# Substitutions in an antibody Fv against an Lrp/AsnC family regulator

Target sequence: MDDIDRQILGILATDGRASFSHIGRVVGLSTNAAASRVRRLEGDGVILGYRAVLADAADVDVPVTSIEAFIDIRLTSAV

Starting Fv: VH: EVKLEESGGGLVQAGGSMKLSCVASGFTLSDYYMNWVRQSPEKGLEWVAEIGPSDSPGATHYAESVKGRFSISRDDSRSTVYLQMNNLRAEDTGIYYCTRDDYEEGMAFVYWGQGTSVTVSS VL: DIVLTQSPASLAVSPGQRATISCRPSESIDLDGKDYLNWFQQKPGQPPKLLIYAASNLESGVPARFTGSGSGTDFSLNIHPMEEDDIAMYFCQQDLTYPLTFGGGTKLEIK

Here is the predicted structure of the unmutated complex.
Amino acid sequence: MDDIDRQILGILATDGRASFSHIGRVVGLSTNAAASRVRRLEGDGVILGYRAVLADAADVDVPVTSIEAFIDIRLTSAV
Amino acid sequence: EVKLEESGGGLVQAGGSMKLSCVASGFTLSDYYMNWVRQSPEKGLEWVAEIGPSDSPGATHYAESVKGRFSISRDDSRSTVYLQMNNLRAEDTGIYYCTRDDYEEGMAFVYWGQGTSVTVSS
Amino acid sequence: DIVLTQSPASLAVSPGQRATISCRPSESIDLDGKDYLNWFQQKPGQPPKLLIYAASNLESGVPARFTGSGSGTDFSLNIHPMEEDDIAMYFCQQDLTYPLTFGGGTKLEIK
């Protein structure tokens, strides 16, 4: 893990939808080189996945997932 | 089959303007990074501009020699990429190619059109 | 900007022999063990065609007689055995940093 990888992870931690072009512009790489680095971080298991950050249960009614037991109880009763 | 077809070139006076088109078929244009690359005897192959997929608005890059004068854009409903060229100079003379990247495979400039010729007279 | 210096500018090779084309970037284009160097072939009246990416990977449909090698600031394209169909201009290209840049080209002919 080098400094470029750390910068990429910092960008994606705050904006998981950041484009390869934006990432490349920030870290000094071409879009293609930035894409290659992101794909490697995904393939190596450093980036496990991407998730939406949802509003609290009072504002959003979504199907239950395994990671939010409090939301699970609320979403089940709302259905 | 991936196909790229450029048009809109021709003869233009220095200081003039011209708009090139690149019609894409065989793939969903909105998913891909696209480029313009030009070629002249004096400068050889020269990358000009890049535009990102439609879900990456403002994802454009320009060669320093064209920045502020050229504008790359896309119209996904027409499967077309454009290059608006303003304040043209003799050094902009060349054959202009439209290209598609395939960065899922780590490749740039994978598909090329046949090119459209631009001649800027002084 | 990363300048790519190709040599020779022109090369004539007998059929069946080896052609070697050099590309030297002005600074290293290696990042994390990957070299961001591509090779293109251009025949008269045609656009460039991708042959090799990431220094040594053959593009689909490219004959195995094309071989890319090298790293950092010193790269080669080898064609062995040389065939008449290989008469073309050859360009190297880097895609590590903007601006994306091409070499000046090497004209390959039959001797």
């Amino acid at each position: 893990m080098d400094d470029i990888d750390r910068q990429i992870l910092g960008i994606l931690a705050t904006d998981g939808r950041a484009s390869f072009s934006h990432i490349g512009r920030v870290v000094g790489l071409s879009t293609n080189a930035a894409a290659s680095r992101v794909r490697r971080l995904e393939g190596d298991g450093v980036i496990l996945g991407y998730r939406a950050v949802l509003a609290d249960a009072a504002d959003v009614d979504v199907p239950v997932t395994s990671i939010e037991a409090f939301i699970d109880i609320r979403l089940t009763s709302a259905v | 089959e991936v196909k790229l077809e450029e048009s809109g070139g021709g003869l233009v006076q220095a200081g003039g303007s011209m708009k090139l088109s690149c019609v894409a078929s065989g793939f969903t244009l909105s998913d891909y990074y696209m480029n313009w690359v030009r070629q002249s005897p004096e400068k050889g192959l020269e990358w000009v501009a890049e535009i990102g997929p439609s879900d990456s608005p403002g994802a454009t890059h320009y060669a320093e020699s064209v920045k502020g004068r050229f504008s790359i854009s896309r119209d996904d409903s027409r499967s077309t990429v454009y290059l608006q060229m303003n304040n043209l100079r003799a050094e902009d003379t060349g054959i202009y190619y439209c290209t598609r990247d395939d960065y899922e495979e780590g490749m740039a400039f994978v598909y090329w059109g046949q090119g459209t010729s631009v001649t800027v007279s002084s | 900007d990363i300048v790519l210096t190709q040599s020779p500018a022109s090369l004539a090779v007998s059929p069946g022999q080896r052609a070697t084309i050099s590309c030297r970037p002005s600074e290293s284009i290696d990042l994390d063990g990957k070299d961001y160097l591509n090779w293109f072939q251009q025949k008269p009246g045609q656009p460039p065609k991708l042959l090799i990416y990431a220094a040594s990977n053959l593009e689909s449909g490219v004959p195995a007689r094309f071989t890319g090698s090298g790293s950092g600031t010193d790269f080669s394209l080898n064609i062995h055995p040389m065939e008449e169909d290989d008469i073309a201009m050859y360009f190297c290209q880097q895609d590590l940093t903007y601006p994306l840049t091409f070499g000046g080209g090497t004209k390959l002919e039959i001797k």

The target is an Lrp/AsnC family transcriptional regulator from the Terrabacteria group, possibly a single domain. The site is mostly helical, with a loop at Leu29 and Ser30, a polar stretch through Thr31, Asn32 and Ser36, and arginines at 25, 37, 39 and 40.

Every structure and effect here is computed, and none is measured. Numbering is sequential along each chain, and the baseline is the best design so far.

## Step 1

Q: Does heavy-chain A108P/light-chain Y98F improve recognition of the target?

A: Yes, predicted recognition improves greatly, and both substitutions enter the baseline. In CDR-L3, Phe98 still packs against target Ser30 but lacks tyrosine's hydrogen bonds to Thr31. Pro108, like alanine, only grazes target Asn32, and heavy-chain His61 loses its hydrogen bond to target Arg25. These contacts do not explain the gain. Proline may stiffen CDR-H3, but neither substitution is tested alone.

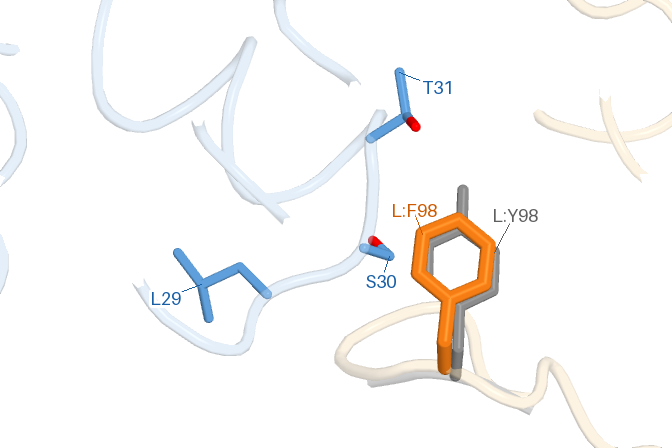
Light-chain Y98F beside target Leu29, Ser30 and Thr31, with the old side chain gray, the new one orange and target residues blue. Dashes in these pictures mark polar contacts in a single prediction; the discussion ignores those that don't recur across predictions.

## Step 2

Q: Does heavy-chain G106L favour binding or disfavour it?

A: The prediction disfavours it, so Gly106 stays. Its CDR-H3 backbone hydrogen-bonds to target Asn32. Leucine trades that bond for packing against Asn32, Ser36 and Arg39, while light-chain Asp95 stops packing on Asn32. A greasy side chain probably crowds this polar patch.

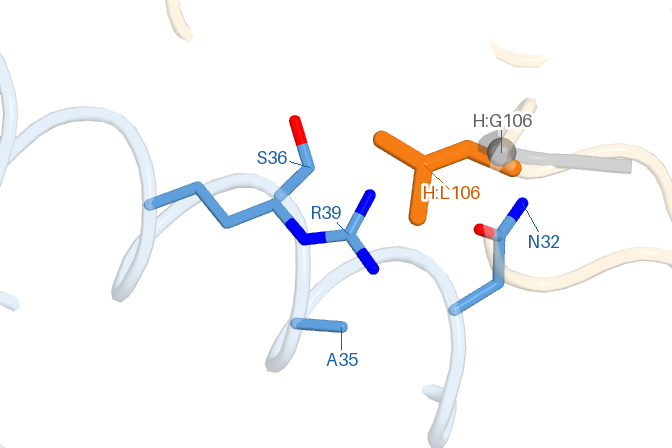
Heavy-chain G106L with target Asn32, Ala35, Ser36 and Arg39.

## Step 3

Q: Does light-chain Y36F affect how the Fv binds?

A: It seems to: predicted binding improves, and Phe36 joins the baseline. In CDR-L1, tyrosine packs against target Ala33, whereas phenylalanine also covers Asn32 and Ser36. Shedding the hydroxyl may let the ring settle closer to the helix. Light-chain Asp32 also no longer lies near the like charge of target Asp2.

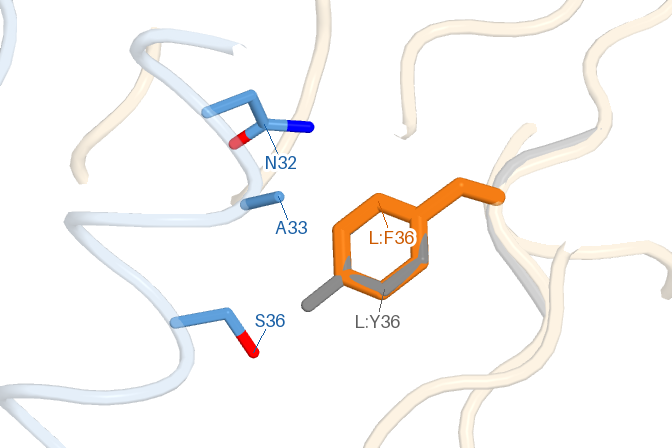
Light-chain Y36F with target Asn32, Ala33 and Ser36, the old binder overlaid on the new pose.

## Step 4

Q: True or false: with heavy-chain G52D, the Fv binds less well than the baseline.

A: False; it is predicted to bind about as well, and Gly52 remains. Aspartate gives this CDR-H2 position hydrogen bonds to target Ser19 and Ser21, where glycine has no steady contact. However, heavy-chain Tyr33 and His61 lose contacts with Ser21 while gaining others, so the changes may cancel.

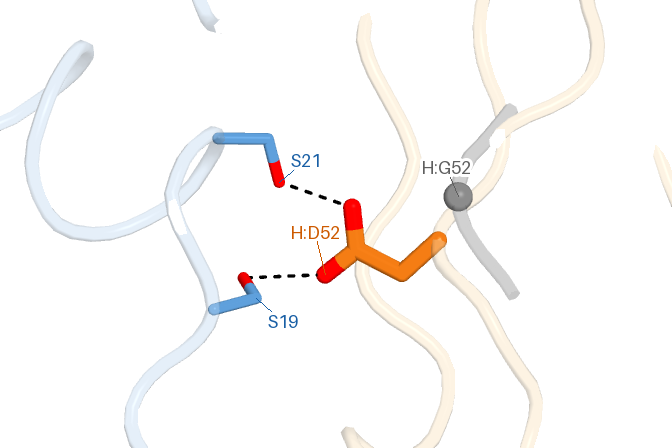
Heavy-chain G52D with target Ser19 and Ser21.

## Step 5

Q: Is heavy-chain Y103I/light-chain L96W harmful or helpful?

A: Harmful, the prediction suggests, and neither is kept. Ile103 in CDR-H3 retains packing on target Thr31 and Asn32, adding Phe20 and a backbone hydrogen bond to Arg39. Trp96 in CDR-L3 gains packing on target Leu29 but keeps only part of leucine's backbone bonding to Ser30. That loss may matter, though either substitution could be responsible.

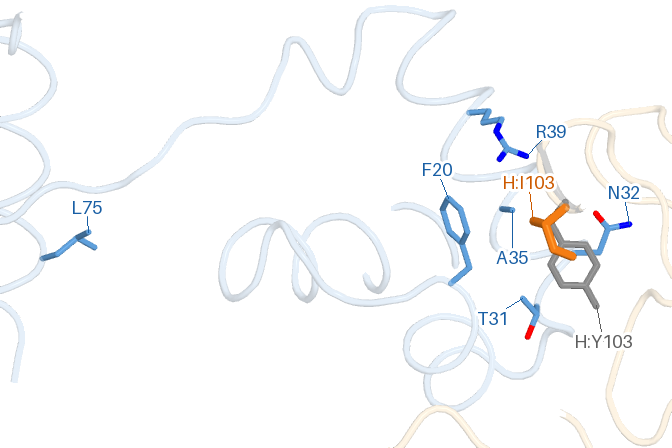
Heavy-chain Y103I with target Phe20, Thr31, Asn32 and Arg39.

## Step 6

Q: Does light-chain L31D confer better recognition of the target?

A: Yes, modelled recognition improves, and Asp31 is carried forward. In CDR-L1, leucine packs against target Leu29 and Arg37. Aspartate instead forms a salt bridge with Arg37, taking over from light-chain Asp32, while light-chain Lys34 gains a hydrogen bond to target Ser36. An acid plausibly suits this basic surface better than a hydrocarbon.

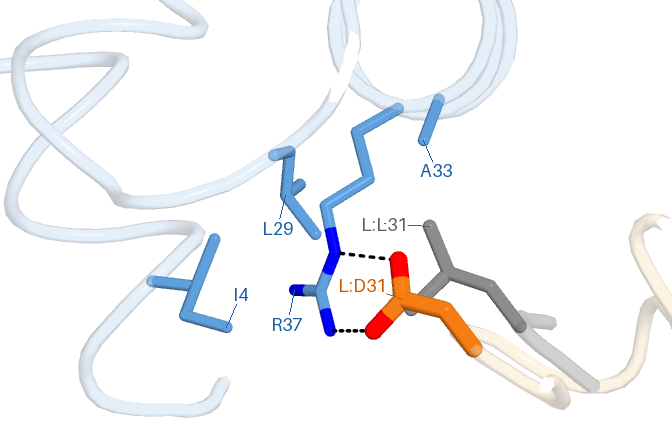
Light-chain L31D with target Ile4, Leu29, Ala33 and Arg37.

## Step 7

Q: Is binding favoured or disfavoured by light-chain D31L/K34T?

A: Disfavoured, by prediction, so the baseline stands. Leu31 exchanges the salt bridge to target Arg37 for its former packing. Thr34 loses lysine's hydrogen bond to target Ser36 and merely brushes Arg40. Step 6 suggests that the reversal at 31 is costly; threonine's share is unknown.

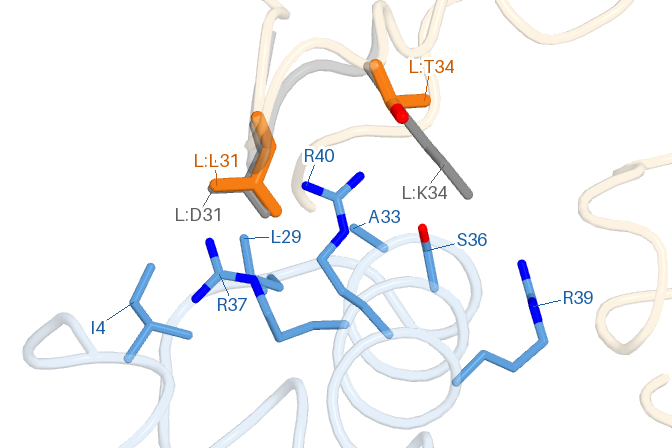
Light-chain D31L/K34T with target Leu29, Ser36, Arg37 and Arg40.

## Step 8

Q: Does heavy-chain G58D/E104S make a difference to binding?

A: Not noticeably in the model, and neither is adopted. Position 58 in CDR-H2 has no steady contact with either residue. In CDR-H3, Glu104 skims target Arg39, Ala78 and Val79, and serine skims only Arg39, so little seems at stake.

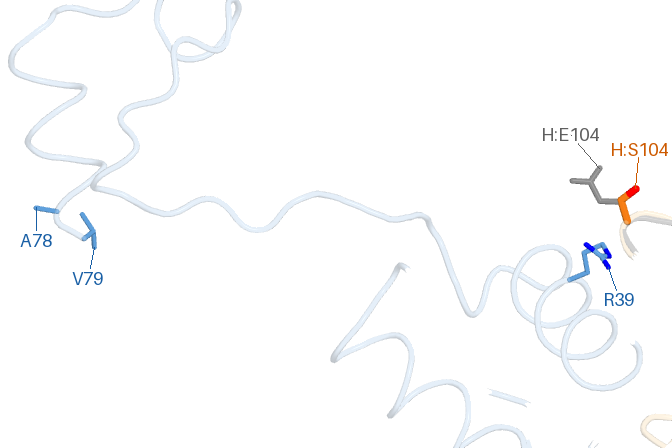
Heavy-chain E104S with target Arg39, Ala78 and Val79.

## Step 9

Q: True or false: heavy-chain M107T weakens binding relative to the baseline.

A: False; predicted binding is much the same, and Met107 stays. This CDR-H3 methionine only grazes target Asn32, so threonine, which has no steady contact, gives up little.

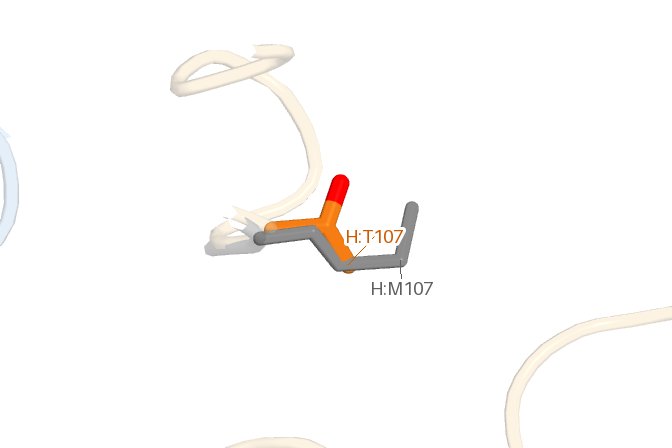
Heavy-chain M107T, with no target residue near enough to draw.

## Step 10

Q: Does heavy-chain G58W hurt or help?

A: Neither, as modelled, and Gly58 is retained. Glycine makes no steady contact, and even tryptophan's large ring only brushes target Arg25. The position appears too peripheral for bulk to help.

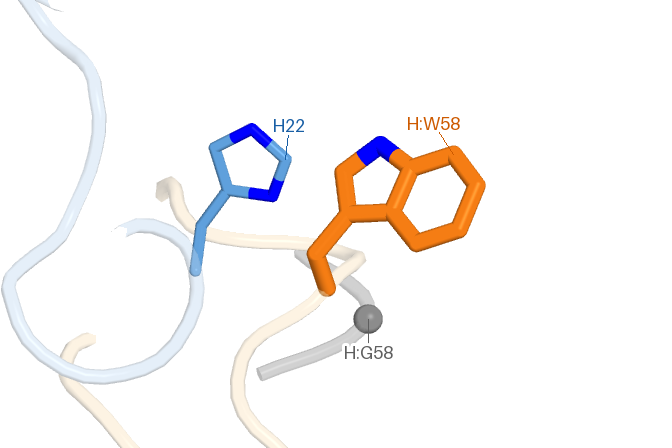
Heavy-chain G58W with target His22.

## Step 11

Q: Does heavy-chain E50D/light-chain L96G improve recognition?

A: No, predicted recognition worsens, and both are dropped. Glu50 in CDR-H2 hydrogen-bonds to target Thr31, which the shorter aspartate apparently cannot reach. Heavy-chain Tyr33 and His61 also lose contacts with target Ser21. Gly96 preserves the backbone bonds to target Ser30, so suspicion falls on Asp50, although glycine could loosen CDR-L3 and neither is isolated.

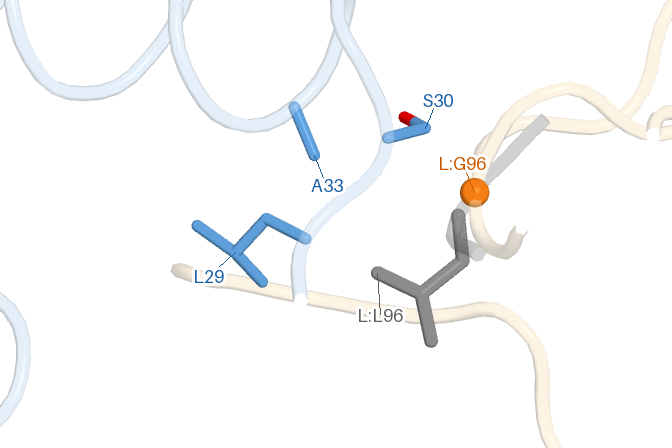
Light-chain L96G with target Leu29, Ser30 and Ala33.

## Step 12

Q: Does heavy-chain E104Q work for binding or against it?

A: Neither, the prediction indicates, so Glu104 stays. Glutamine lightly touches target Phe20 and Arg39. Glutamate has no salt bridge to Arg39, which may be why its charge is dispensable.

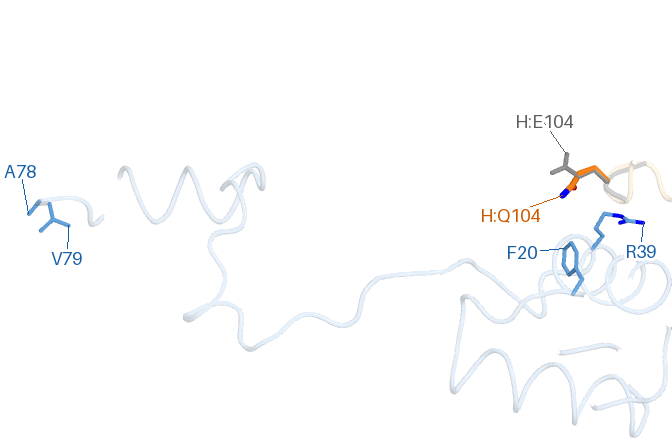
Heavy-chain E104Q with target Phe20, Arg39, Ala78 and Val79.

## Step 13

Q: Does heavy-chain S56D alter how well the Fv binds?

A: It is not predicted to, and the baseline keeps Ser56. This CDR-H2 serine grazes target Ser19, while aspartate packs against it and forms a hydrogen bond. The new bond may only repay the cost of displacing water.

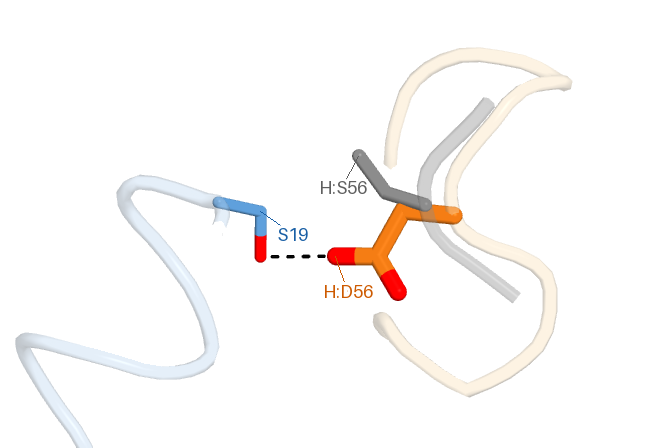
Heavy-chain S56D with target Ser19.

## Step 14

Q: True or false: heavy-chain Y32F/light-chain K34M leaves the Fv a weaker binder.

A: False; computed binding is about level, and neither is kept. Position 32 in CDR-H1 has no steady contact before or after. Met34 just touches target Ser36, without lysine's hydrogen bond, which suggests that bond is not essential.

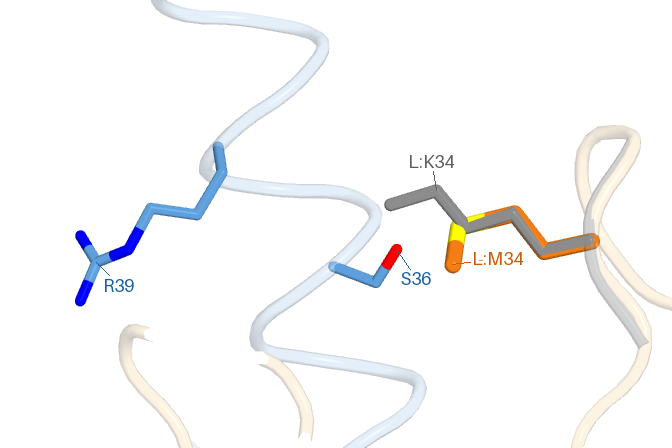
Light-chain K34M with target Ser36 and Arg39.

## Step 15

Q: Is heavy-chain Y103F detrimental or beneficial?

A: Neither, according to the model, and Tyr103 remains. Both rings pack against target Thr31 and Asn32, so the hydroxyl appears to add little.

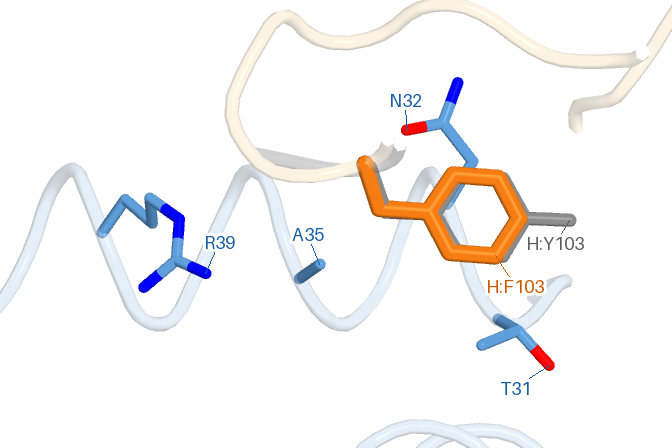
Heavy-chain Y103F with target Thr31, Asn32, Ala35 and Arg39.

## Step 16

Q: Does heavy-chain E104K bring better recognition?

A: No; predicted recognition is essentially unaffected, and Glu104 stays. Lysine, like glutamate, only skims target Arg39. Tolerance of either charge implies that this side chain lies largely outside the interface.

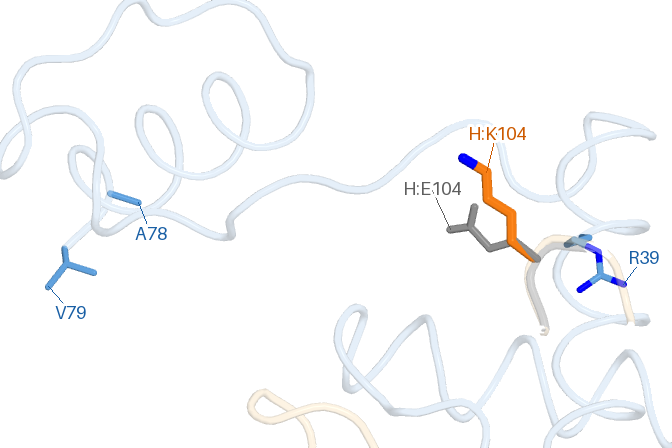
Heavy-chain E104K with target Arg39, Ala78 and Val79.

## Step 17

Q: Does heavy-chain Y32H favour or disfavour binding?

A: Neither, it seems from the prediction, and Tyr32 is retained. Neither ring makes steady contact with the target, consistent with step 14.

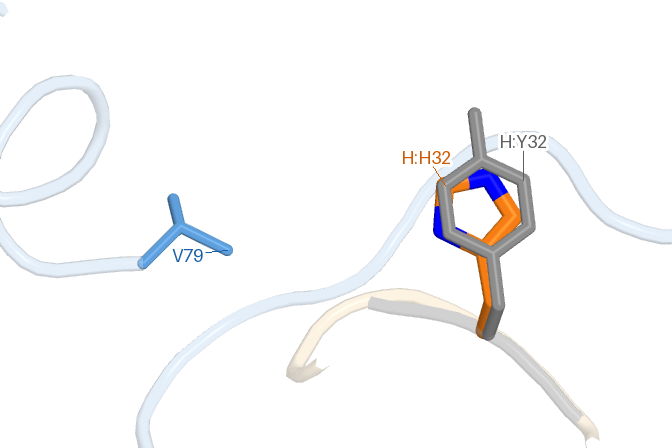
Heavy-chain Y32H with target Val79.

## What the target wants

The best design is that of step 6, carrying heavy-chain A108P and light-chain L31D/Y36F/Y98F. It is predicted to bind far better than the starting Fv, with a confidently modelled interface.

Final Fv: VH: EVKLEESGGGLVQAGGSMKLSCVASGFTLSDYYMNWVRQSPEKGLEWVAEIGPSDSPGATHYAESVKGRFSISRDDSRSTVYLQMNNLRAEDTGIYYCTRDDYEEGMPFVYWGQGTSVTVSS VL: DIVLTQSPASLAVSPGQRATISCRPSESIDDDGKDFLNWFQQKPGQPPKLLIYAASNLESGVPARFTGSGSGTDFSLNIHPMEEDDIAMYFCQQDLTFPLTFGGGTKLEIK

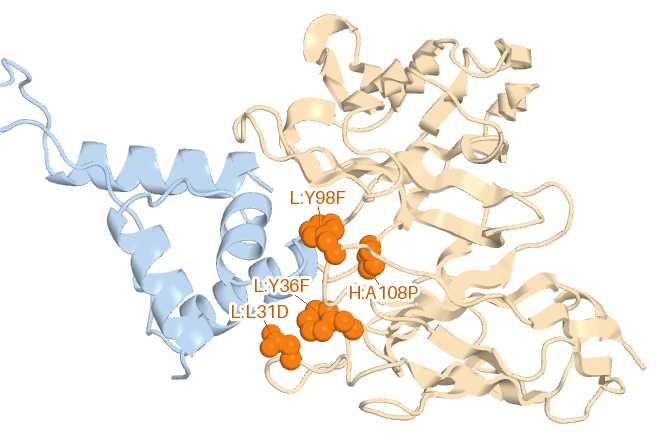
The final complex, with the target pale blue, the binder pale orange and side chains that differ from the start as orange spheres.

On the light chain, the predictions favour acids facing the target's arginines: Asp31 pairs with Arg37, and Asp32 with Arg40. They favour phenylalanine at light-chain 36, over target Asn32, Ala33 and Ser36. The backbones of light-chain Asp95 and Leu96 hold target Ser30, against which light-chain Phe98 packs. Phe98 and heavy-chain Pro108 are supported only as a pair.

On the heavy chain, the favoured design has Glu50 reaching target Thr31, Gly106 bonding to target Asn32, and an aromatic ring at 103 covering both. Heavy-chain Tyr33, Thr60 and His61, never varied, engage target Phe20, Ser21 and Arg25.

The predictions argue against leucine at heavy-chain 106 or light-chain 31, and against the pairs in steps 5 and 11. The substitutions tried at heavy-chain 32, 52, 56, 58, 104 and 107 bring no predicted benefit, even where they add hydrogen bonds.